The target is an LPP20 family lipoprotein from Photobacterium leiognathi: MIESKQEQAHERLDLVPKWVIEPPQNDSEGVYGVGIGTSSDLAVAIDKAKLKAKYLLVQSLKEQVSGNEQNYIKDTESKTTSQYTQLIDTLVADVPLAGYRIVKQDVVPIEGKMNAFVLMKLSYADYEQALLKDNPAQSEEIKSAFNELHHRVALYKQQQE

Its binding site spans helices, strands and loops, mixing hydrophobic patches with polar and charged groups.

The starting binder is a nanobody, numbered sequentially along its chain: QVQLVESGGGLVQPGGSLRLSCAASGFISTFLFVGWYRQAPGKQRELVARFLLLEITDYADSVKGRFTISGDNAKNTVYLQMNSLKPEDTAVYYCNAIKYNPWGPSGYEDYWGQGTQVTVSS

Here is the predicted structure of the unmutated complex.
């Protein structure tokens, strides 16, 4: 054998799906995250990939929010900013379990290691519904925060043109 | 904006070892790719070693078995351990990162460090 199959699997990008190397851009409906998980156990590899996809997704959303916050300081009501910050803190702190869906998945088994690849999408509408379902007493706060999120997303896209 | 700062280069005899460091100003866990390229005088810049999402490694054939890439999320630093160095490894070594940015026009951002010189000679 030229190389160990485990070492070749970890060093070979030709086995990696293209959508992992060139992941999709976010759109007005939601955000994407891509993840890789490696384990001798298939379920563990998939769970690792899902977790990493969620963290990457949430981190990209957090960074987009941080970049926009300075633009909002001059024009935004303090109550509206507080509700928006609360939503982002919830997203970052609680890595939501609902509102995500797997858009693409692949697994490449190589010499006792499973290499799972996951592309996840968090729909803004689905996440809002999940939060409303789980937090009925806070429905007005949740709706207000998502209205602000949609406003900021629209404003961010306008600046990117 | 991500800044990448390389360190650890220098002069070493053949068969020796060096450890390069690349300190990033952002979270390396958000990089799609991070790793090392090198450029010898009169030659094109070439891949040495890189991580895909800090999970899958990709090595140039010429360094396999001698070089090892690793990362430390807590320090936001990527390392290149270079063992059994040869005169052919003499080059400027550059840290490179491709950061996933799904909001940007291309979906990613490409960053380069300034480079660190590695010289392998008697």
């Amino acid at each position: 054998m030229i190389e160990s199959k485990q070492e070749q699997a970890h060093e070979r990008l030709d086995l990696v799906p293209k959508w992992v190397i060139e992941p999709p851009q976010n759109d007005s409906e939601g955000v994407y995250g891509v993840g890789i998980g490696t384990s001798s156990d298939l379920a563990v590899a998939i769970d690792k990939a899902k977790l990493k996809a969620k963290y990457l997704l949430v981190q990209s959303l957090k960074e987009q929010v941080s970049g926009n916050e300075q633009n909002y300081i001059k024009d935004t009501e303090s109550k509206t900013t507080s509700q928006y910050t609360q939503l982002i803190d919830t997203l970052v702190a609680d890595v939501p379990l609902a509102g995500y869906r797997i858009v693409k998945q692949d697994v490449v088994p190589i010499e006792g290691k499973m290499n799972a690849f996951v592309l996840m999408k968090l729909s803004y509408a689905d996440y809002e519904q999940a939060l409303l379902k789980d937090n009925p007493a806070q429905s007005e706060e949740i709706k207000s925060a998502f209205n602000e999120l949609h406003h900021r997303v629209a404003l961010y896209k306008q600046q990117q043109e | 904006q991500v800044q990448l700062v390389e360190s650890g280069g220098g002069l070493v005899q053949p068969g020796g070892s060096l450890r390069l460091s690349c300190a990033a100003s952002g979270f390396i866990s958000t990089f799609l790719f991070v790793g090392w390229y090198r450029q010898a005088p009169g030659k094109q810049r070439e891949l040495v070693a890189r991580f895909l999402l800090l999970e899958i490694t990709d090595y140039a054939d010429s360094v396999k078995g001698r070089f090892t890439i690793s990362g430390d999320n807590a320090k936001n630093t990527v390392y290149l351990q270079m063992n059994s160095l040869k005169p052919e490894d003499t080059a400027v070594y550059y840290c490179n990162a491709i950061k996933y940015n799904p909001w940007g026009p291309s979906g990613y951002e490409d960053y380069w460090g300034q480079g660190t010189q590695v010289t392998v000679s008697s």

All structures and binding effects here come from computation, not measurement. Each candidate is made from and compared with the template, the best design so far. Swapped residues belong to the binder, and the partners they touch belong to the target.

Problem. What follows from swapping leucine 52 to histidine and serine 106 to lysine? Leu52, in CDR2, rests against target Leu13, Val16 and Ile36; Ser106, in CDR3, grazes Gln25.

Solution. The candidate is predicted to bind far worse, and the template stays. No reliable pose emerges, but polar histidine plausibly suits this hydrophobic patch poorly.

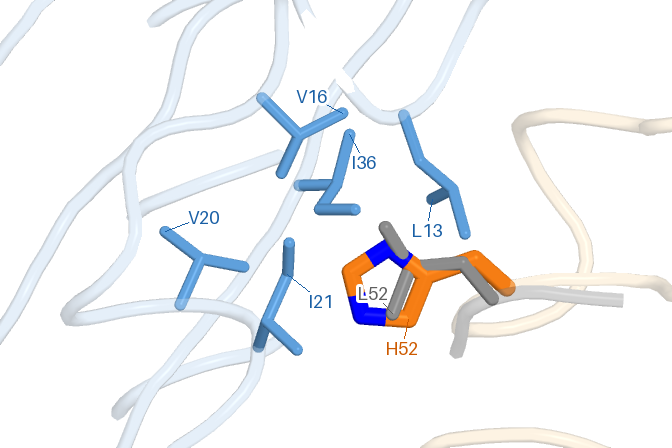
Leucine 52 (gray) to histidine (orange), with target Leu13, Val16 and Ile36 (blue). The close-ups each come from a single predicted structure, whose polar contacts are dashed; the text counts only contacts that most of the models share.

Problem. Ser29, in CDR1, has no lasting partner, while Ile56, in CDR2, meets target Ile36 and Phe117. How do serine 29 to glutamine and isoleucine 56 to glycine fare?

Solution. They are predicted to weaken binding greatly. The new contacts are uncertain, though glycine has no side chain to cover the two nonpolar partners.

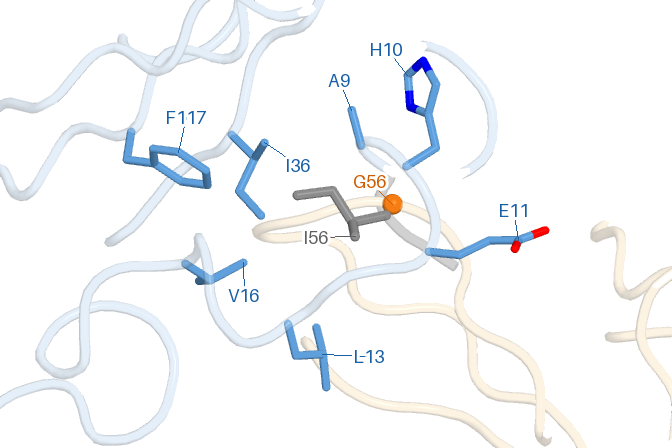
Isoleucine 56 to glycine, overlaid on the earlier pose near target Ile36 and Phe117.

Problem. What about aspartate 58 to glycine with tryptophan 103 to threonine? Asp58, in CDR2, touches target Leu13; Trp103, in CDR3, lies among Asn26, Val31, Gln64, Val153 and Tyr156.

Solution. This is a poorer predicted binder, without a dependable pose. Threonine is probably too small to replace tryptophan's broad ring.

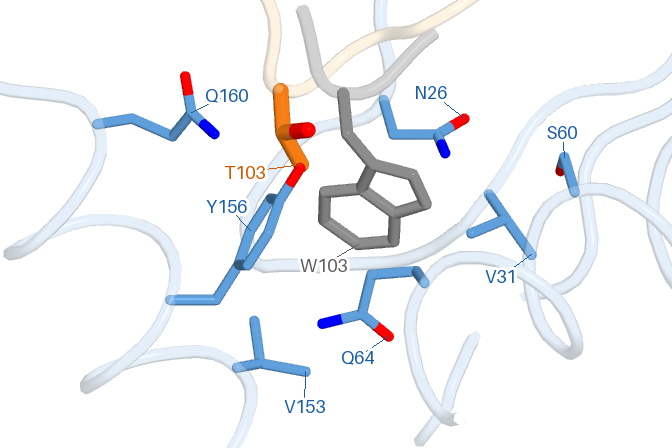
Tryptophan 103 to threonine, overlaid on the earlier pose near target Val31, Val153 and Tyr156.

Problem. In CDR2, Arg50 brushes target Leu13, and Ile56 covers Ile36 and Phe117. What do arginine 50 to isoleucine and isoleucine 56 to leucine do?

Solution. The candidate is inferior by the score. It cannot be placed reliably, so lost charge and altered branching both remain possible causes.

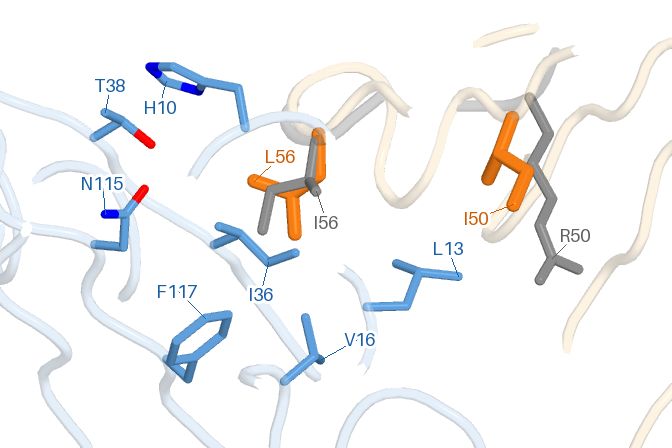
Arginine 50 to isoleucine and isoleucine 56 to leucine, overlaid on the earlier pose near target Leu13, Ile36 and Phe117.

Problem. Consider aspartate 58 to asparagine, beside target Leu13, and tryptophan 103 to glutamine, in the pocket lined by Val31, Val153 and Tyr156. What happens?

Solution. The pair is predicted to be severely damaging. The pose is unresolved; glutamine can hydrogen-bond, but presumably lacks the nonpolar surface this pocket favors.

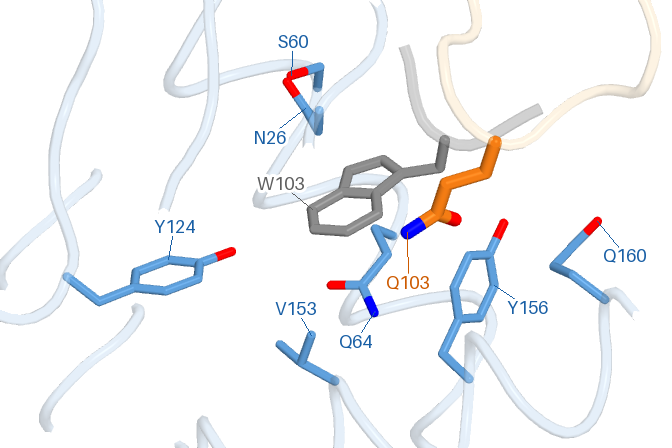
Tryptophan 103 to glutamine, overlaid on the earlier pose near target Gln64, Val153 and Tyr156.

Problem. Leu52 contacts target Leu13, Val16 and Ile36, and Ser106 skims Gln25. How does leucine 52 to isoleucine, with serine 106 to tryptophan, compare?

Solution. It is a much poorer predicted binder. No trustworthy contacts explain why: the patch may need leucine's shape, or tryptophan may crowd CDR3.

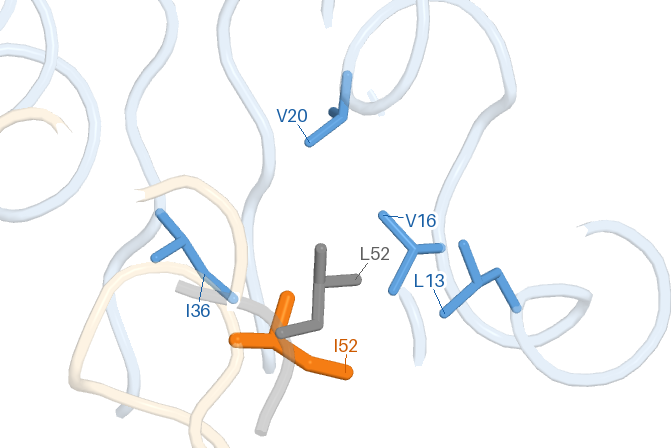
Leucine 52 to isoleucine, with target Leu13, Val16, Val20 and Ile36.

Problem. Leu32, in CDR1, lightly touches target Val20, Ile21 and Pro23, as Gly107, in CDR3, does Gln25. What comes of leucine 32 to phenylalanine and glycine 107 to histidine?

Solution. The swaps are predicted to be tolerated without gain, so the template stays. Phe32 packs against Ile21, Pro23 and Val34, His107 hydrogen-bonds to Gln25, and binder Ile56 reaches Val16. Losses may offset this, as binder Phe33, Ile56 and Pro102 release Leu13, Phe117 and Gln25, respectively.

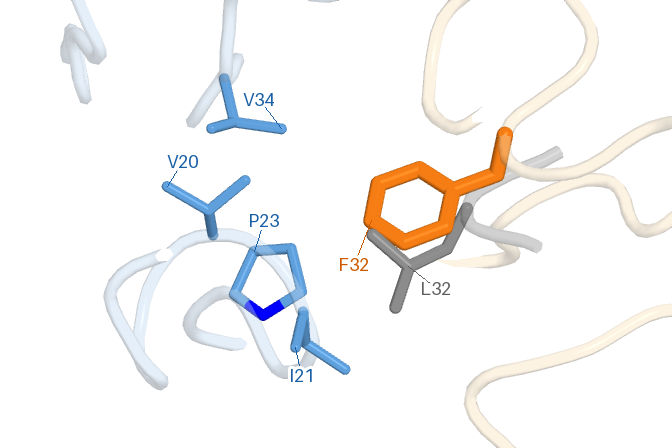
Leucine 32 to phenylalanine, with target Ile21, Pro23 and Val34.

Problem. What results from leucine 32 to isoleucine, at the edge of target Ile21, and tryptophan 103 to tyrosine, against Val31 and Tyr156?

Solution. Binding is predicted to weaken sharply, and no firm pose is found. Aromatic character alone may not suffice at 103, though Ile32 could share the blame.

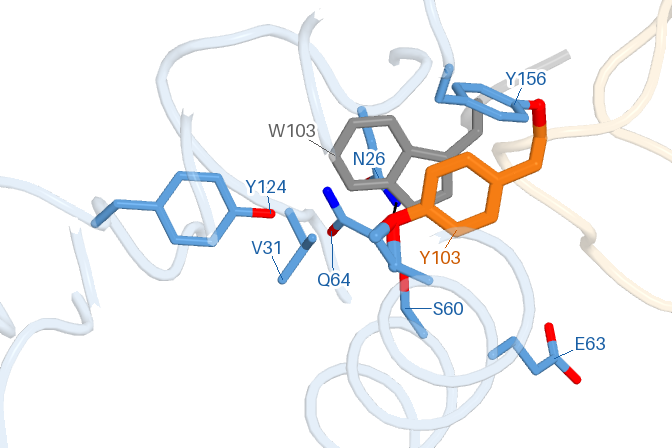
Tryptophan 103 to tyrosine, with target Val31, Gln64 and Tyr156.

Problem. Leu32 grazes target Val20, Ile21 and Pro23; Ile56 leans on Ile36 and Phe117. How do leucine 32 to tyrosine and isoleucine 56 to valine fare?

Solution. The candidate is far inferior by the score. Its contacts are unclear, but valine may reach too little, or tyrosine may bury an unpaired hydroxyl.

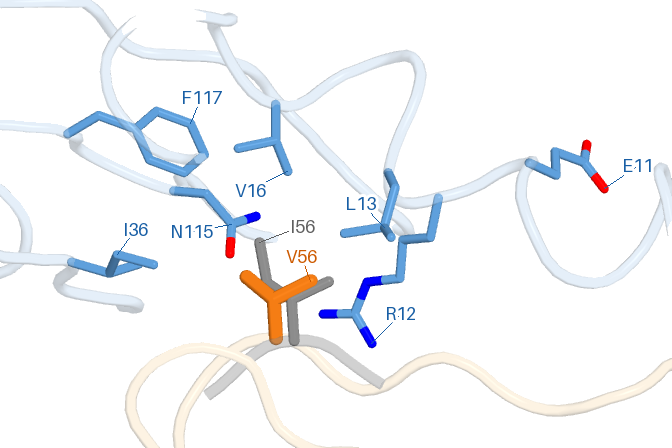
Isoleucine 56 to valine, with target Val16, Ile36 and Phe117.

Problem. Glu55, in CDR2, touches target Ile36, hydrogen-bonds to Thr38 and forms a salt bridge with Lys52. Tyr100, in CDR3, contacts Pro23 and Leu56 and bonds to the Pro24 backbone. What of glutamate 55 to isoleucine and tyrosine 100 to arginine?

Solution. Together they are predicted to be highly damaging. The pose is uncertain, but isoleucine can make neither of glutamate's polar links, a likely cost.

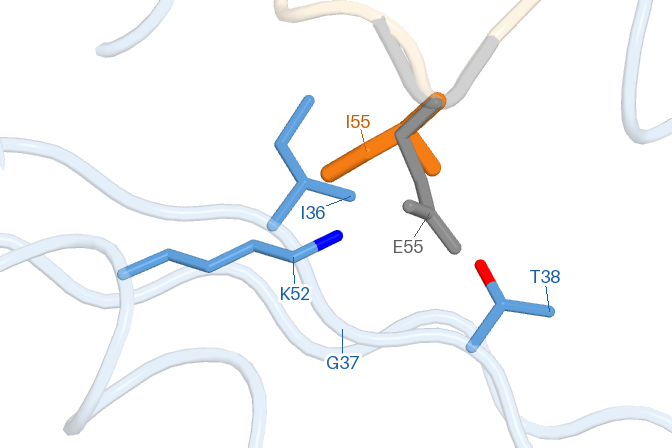
Glutamate 55 to isoleucine, overlaid on the earlier pose near target Ile36, Thr38 and Lys52.

Problem. Tyr59, in CDR2, lacks a steady partner; the backbone of Gly104, in CDR3, hydrogen-bonds to target Gln25. What follows from tyrosine 59 to glutamate and glycine 104 to arginine?

Solution. Predicted binding is about unchanged, and the template is kept. Neither new residue holds a contact, and the pose differs, so this says little about the original interface.

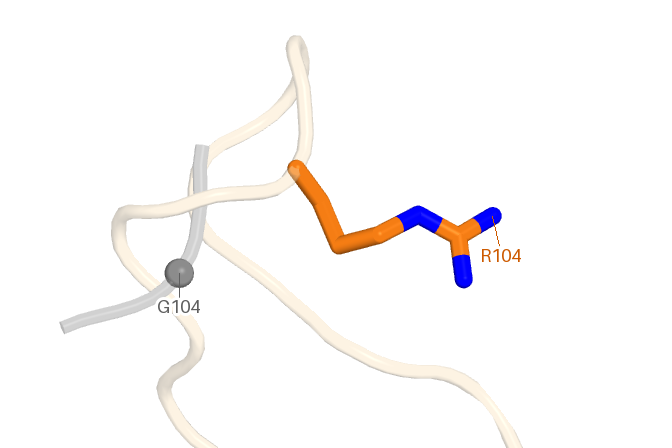
Glycine 104 to arginine, with the old binder overlaid on the new pose.

Problem. Phe33, in CDR1, sits against target Leu13 and Ile21, and Ser106 just reaches Gln25. What do phenylalanine 33 to isoleucine and serine 106 to threonine do?

Solution. The candidate is predicted to bind much worse. Without a credible pose, losing the flat ring is only a possible explanation.

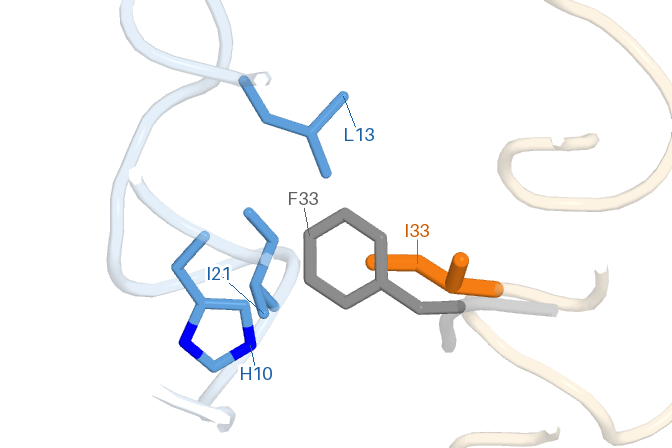
Phenylalanine 33 to isoleucine, with target His10, Leu13 and Ile21.

Problem. Tyr59 holds no contact, whereas Tyr100 engages target Pro23, Pro24 and Leu56. How do tyrosine 59 to phenylalanine and tyrosine 100 to glycine compare?

Solution. By the score, the result is far inferior. Its placement is unsettled, but glycine gives up both ring and hydroxyl and may loosen CDR3.

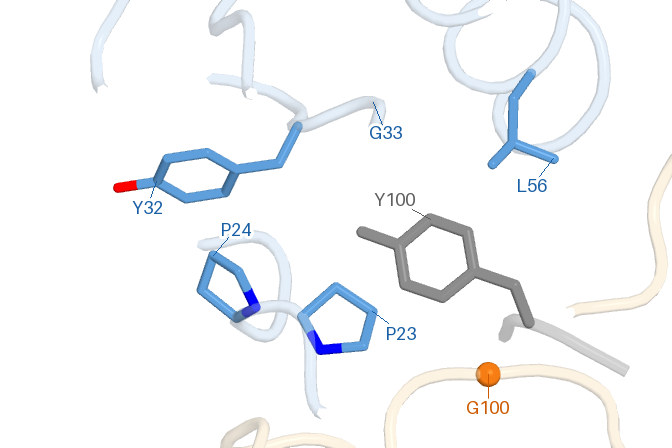
Tyrosine 100 to glycine, overlaid on the earlier pose near target Pro23, Pro24 and Leu56.

Problem. Neither Ile98 nor Asp110, both in CDR3, steadily touches the target. What comes of isoleucine 98 to valine and aspartate 110 to glutamate?

Solution. This candidate is predicted to bind far better and becomes the template. Neither new residue makes a steady contact. Binder Leu32 gains Ile21, Leu53 loses Val34, and Tyr100 leaves Leu56 while moving its hydrogen bond from the backbone of Pro24 to that of Pro23. These shifts do not explain so large a gain; CDR3 may simply settle more favorably.

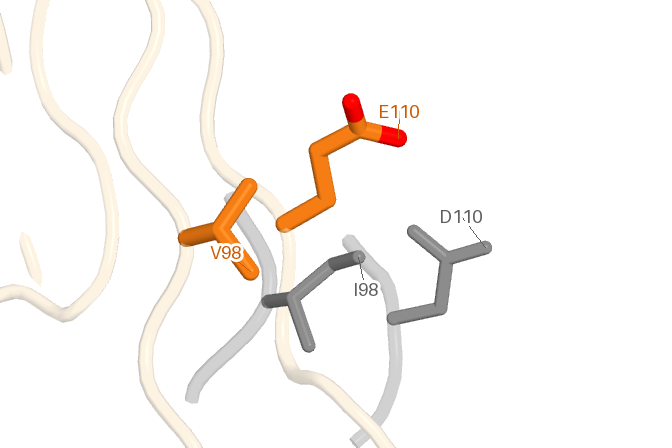
Isoleucine 98 to valine and aspartate 110 to glutamate.

Problem. Tyr100 now bonds to target Pro23, while Trp103 contacts Asn26, Val31, Leu61, Gln64 and Tyr156 and hydrogen-bonds to the Ser60 backbone. What of tyrosine 100 to arginine and tryptophan 103 to phenylalanine?

Solution. They are predicted to weaken binding greatly and are dropped. Arg100 keeps touching Pro23 and bonds to the Pro24 backbone. Phe103 retains Gln64 and Tyr156 but shifts toward Gly67, Asn68 and Gln160. Binder Pro102 and Gly104 lose their backbone bonds to Asn26 and Gln25, suggesting that the loop is unseated.

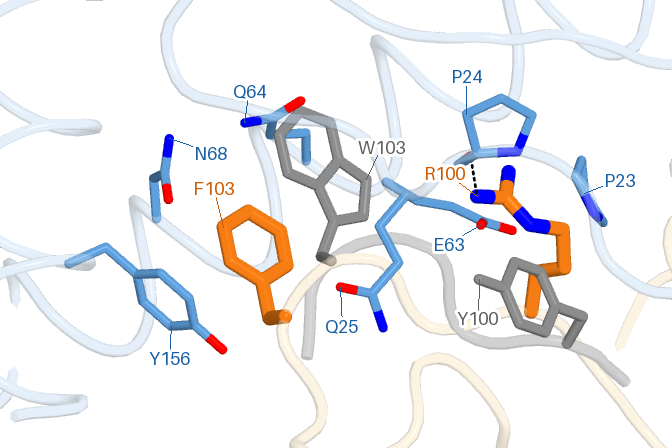
Tyrosine 100 to arginine and tryptophan 103 to phenylalanine, with target Pro23, Gln64 and Tyr156.

Problem. In CDR3, Asn101 has no stable partner, and the Gly104 backbone bonds to target Gln25. How do asparagine 101 to leucine and glycine 104 to proline fare?

Solution. The pair is predicted to be advantageous and enters the template. Leu101 makes no steady contact, but Pro104 nestles against Gln25, Tyr156 and Lys157, and binder Ser106 now hydrogen-bonds to Gln25 through backbone and side chain. Proline may stiffen the loop while adding surface, although its effect is not isolated.

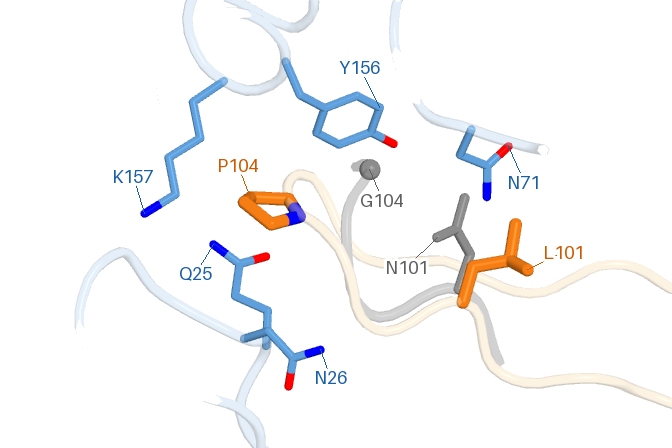
Asparagine 101 to leucine and glycine 104 to proline near target Gln25, Tyr156 and Lys157, with the old binder overlaid on the new pose.

Problem. Trp103 lies among target Asn26, Val31, Gln64, Tyr124, Val153 and Tyr156 and bonds to Ser60; Ser106 bonds to Gln25. What follows from tryptophan 103 to phenylalanine and serine 106 to glycine?

Solution. The candidate is a poorer predicted binder, so the template stands. Phe103 keeps only Gln64, Val153 and Tyr156, Gly106 scarcely reaches Gln25, and binder Phe33 loses Ile21. Both swaps remove hydrogen-bonding groups, which probably contributes.

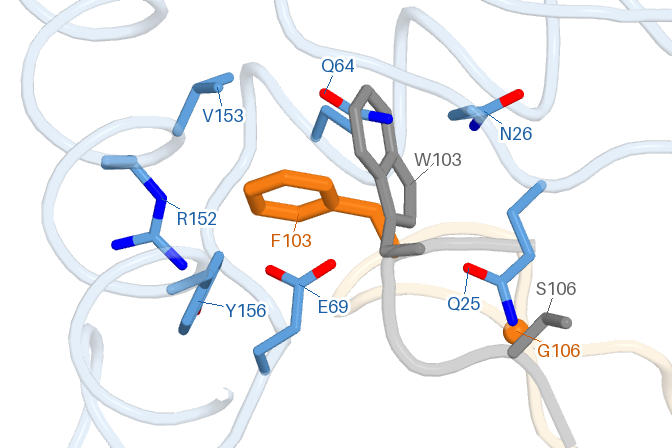
Tryptophan 103 to phenylalanine and serine 106 to glycine, with target Gln25, Gln64, Val153 and Tyr156.

The best design carries Val98, Leu101, Pro104 and Glu110. It is predicted to bind far better than the start, with moderate confidence in its modelled interface.

Its sequence is: QVQLVESGGGLVQPGGSLRLSCAASGFISTFLFVGWYRQAPGKQRELVARFLLLEITDYADSVKGRFTISGDNAKNTVYLQMNSLKPEDTAVYYCNAVKYLPWPPSGYEEYWGQGTQVTVSS

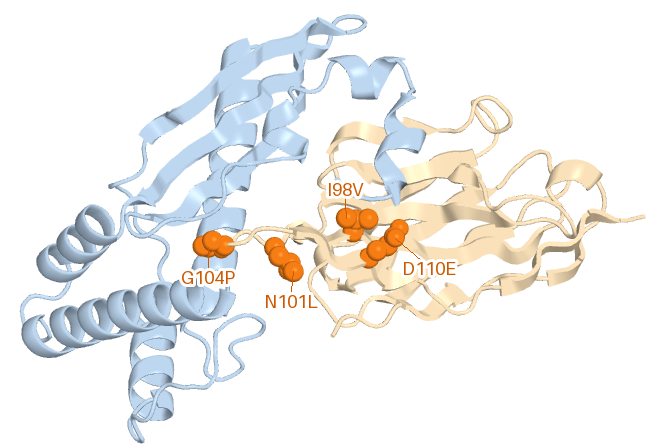
The final complex, with the target pale blue, the binder pale orange and the changed side chains as orange spheres.

The predictions favor a binder that covers target Leu13, Val16, Ile21, Ile36 and Phe117 with closely fitting hydrophobic residues, here Phe33, Leu52 and Ile56. Complementary charges accompany them: binder Glu55 pairs with target Lys52, and binder Lys99 with target Glu63. In CDR3, they favor tyrosine at 100 against target Pro23, and tryptophan at 103, which fills its pocket while bonding to target Ser60. Proline at 104 and serine at 106 suit the surface around target Gln25, and the binder's Val98 and Glu110 pair appears to help indirectly.

Because swaps came in pairs, individual blame is tentative. Still, the predictions argue against shrinking binder Trp103, replacing Tyr100, removing the charge of Glu55, or reshaping Phe33, Leu52 or Ile56, even with another hydrophobic side chain.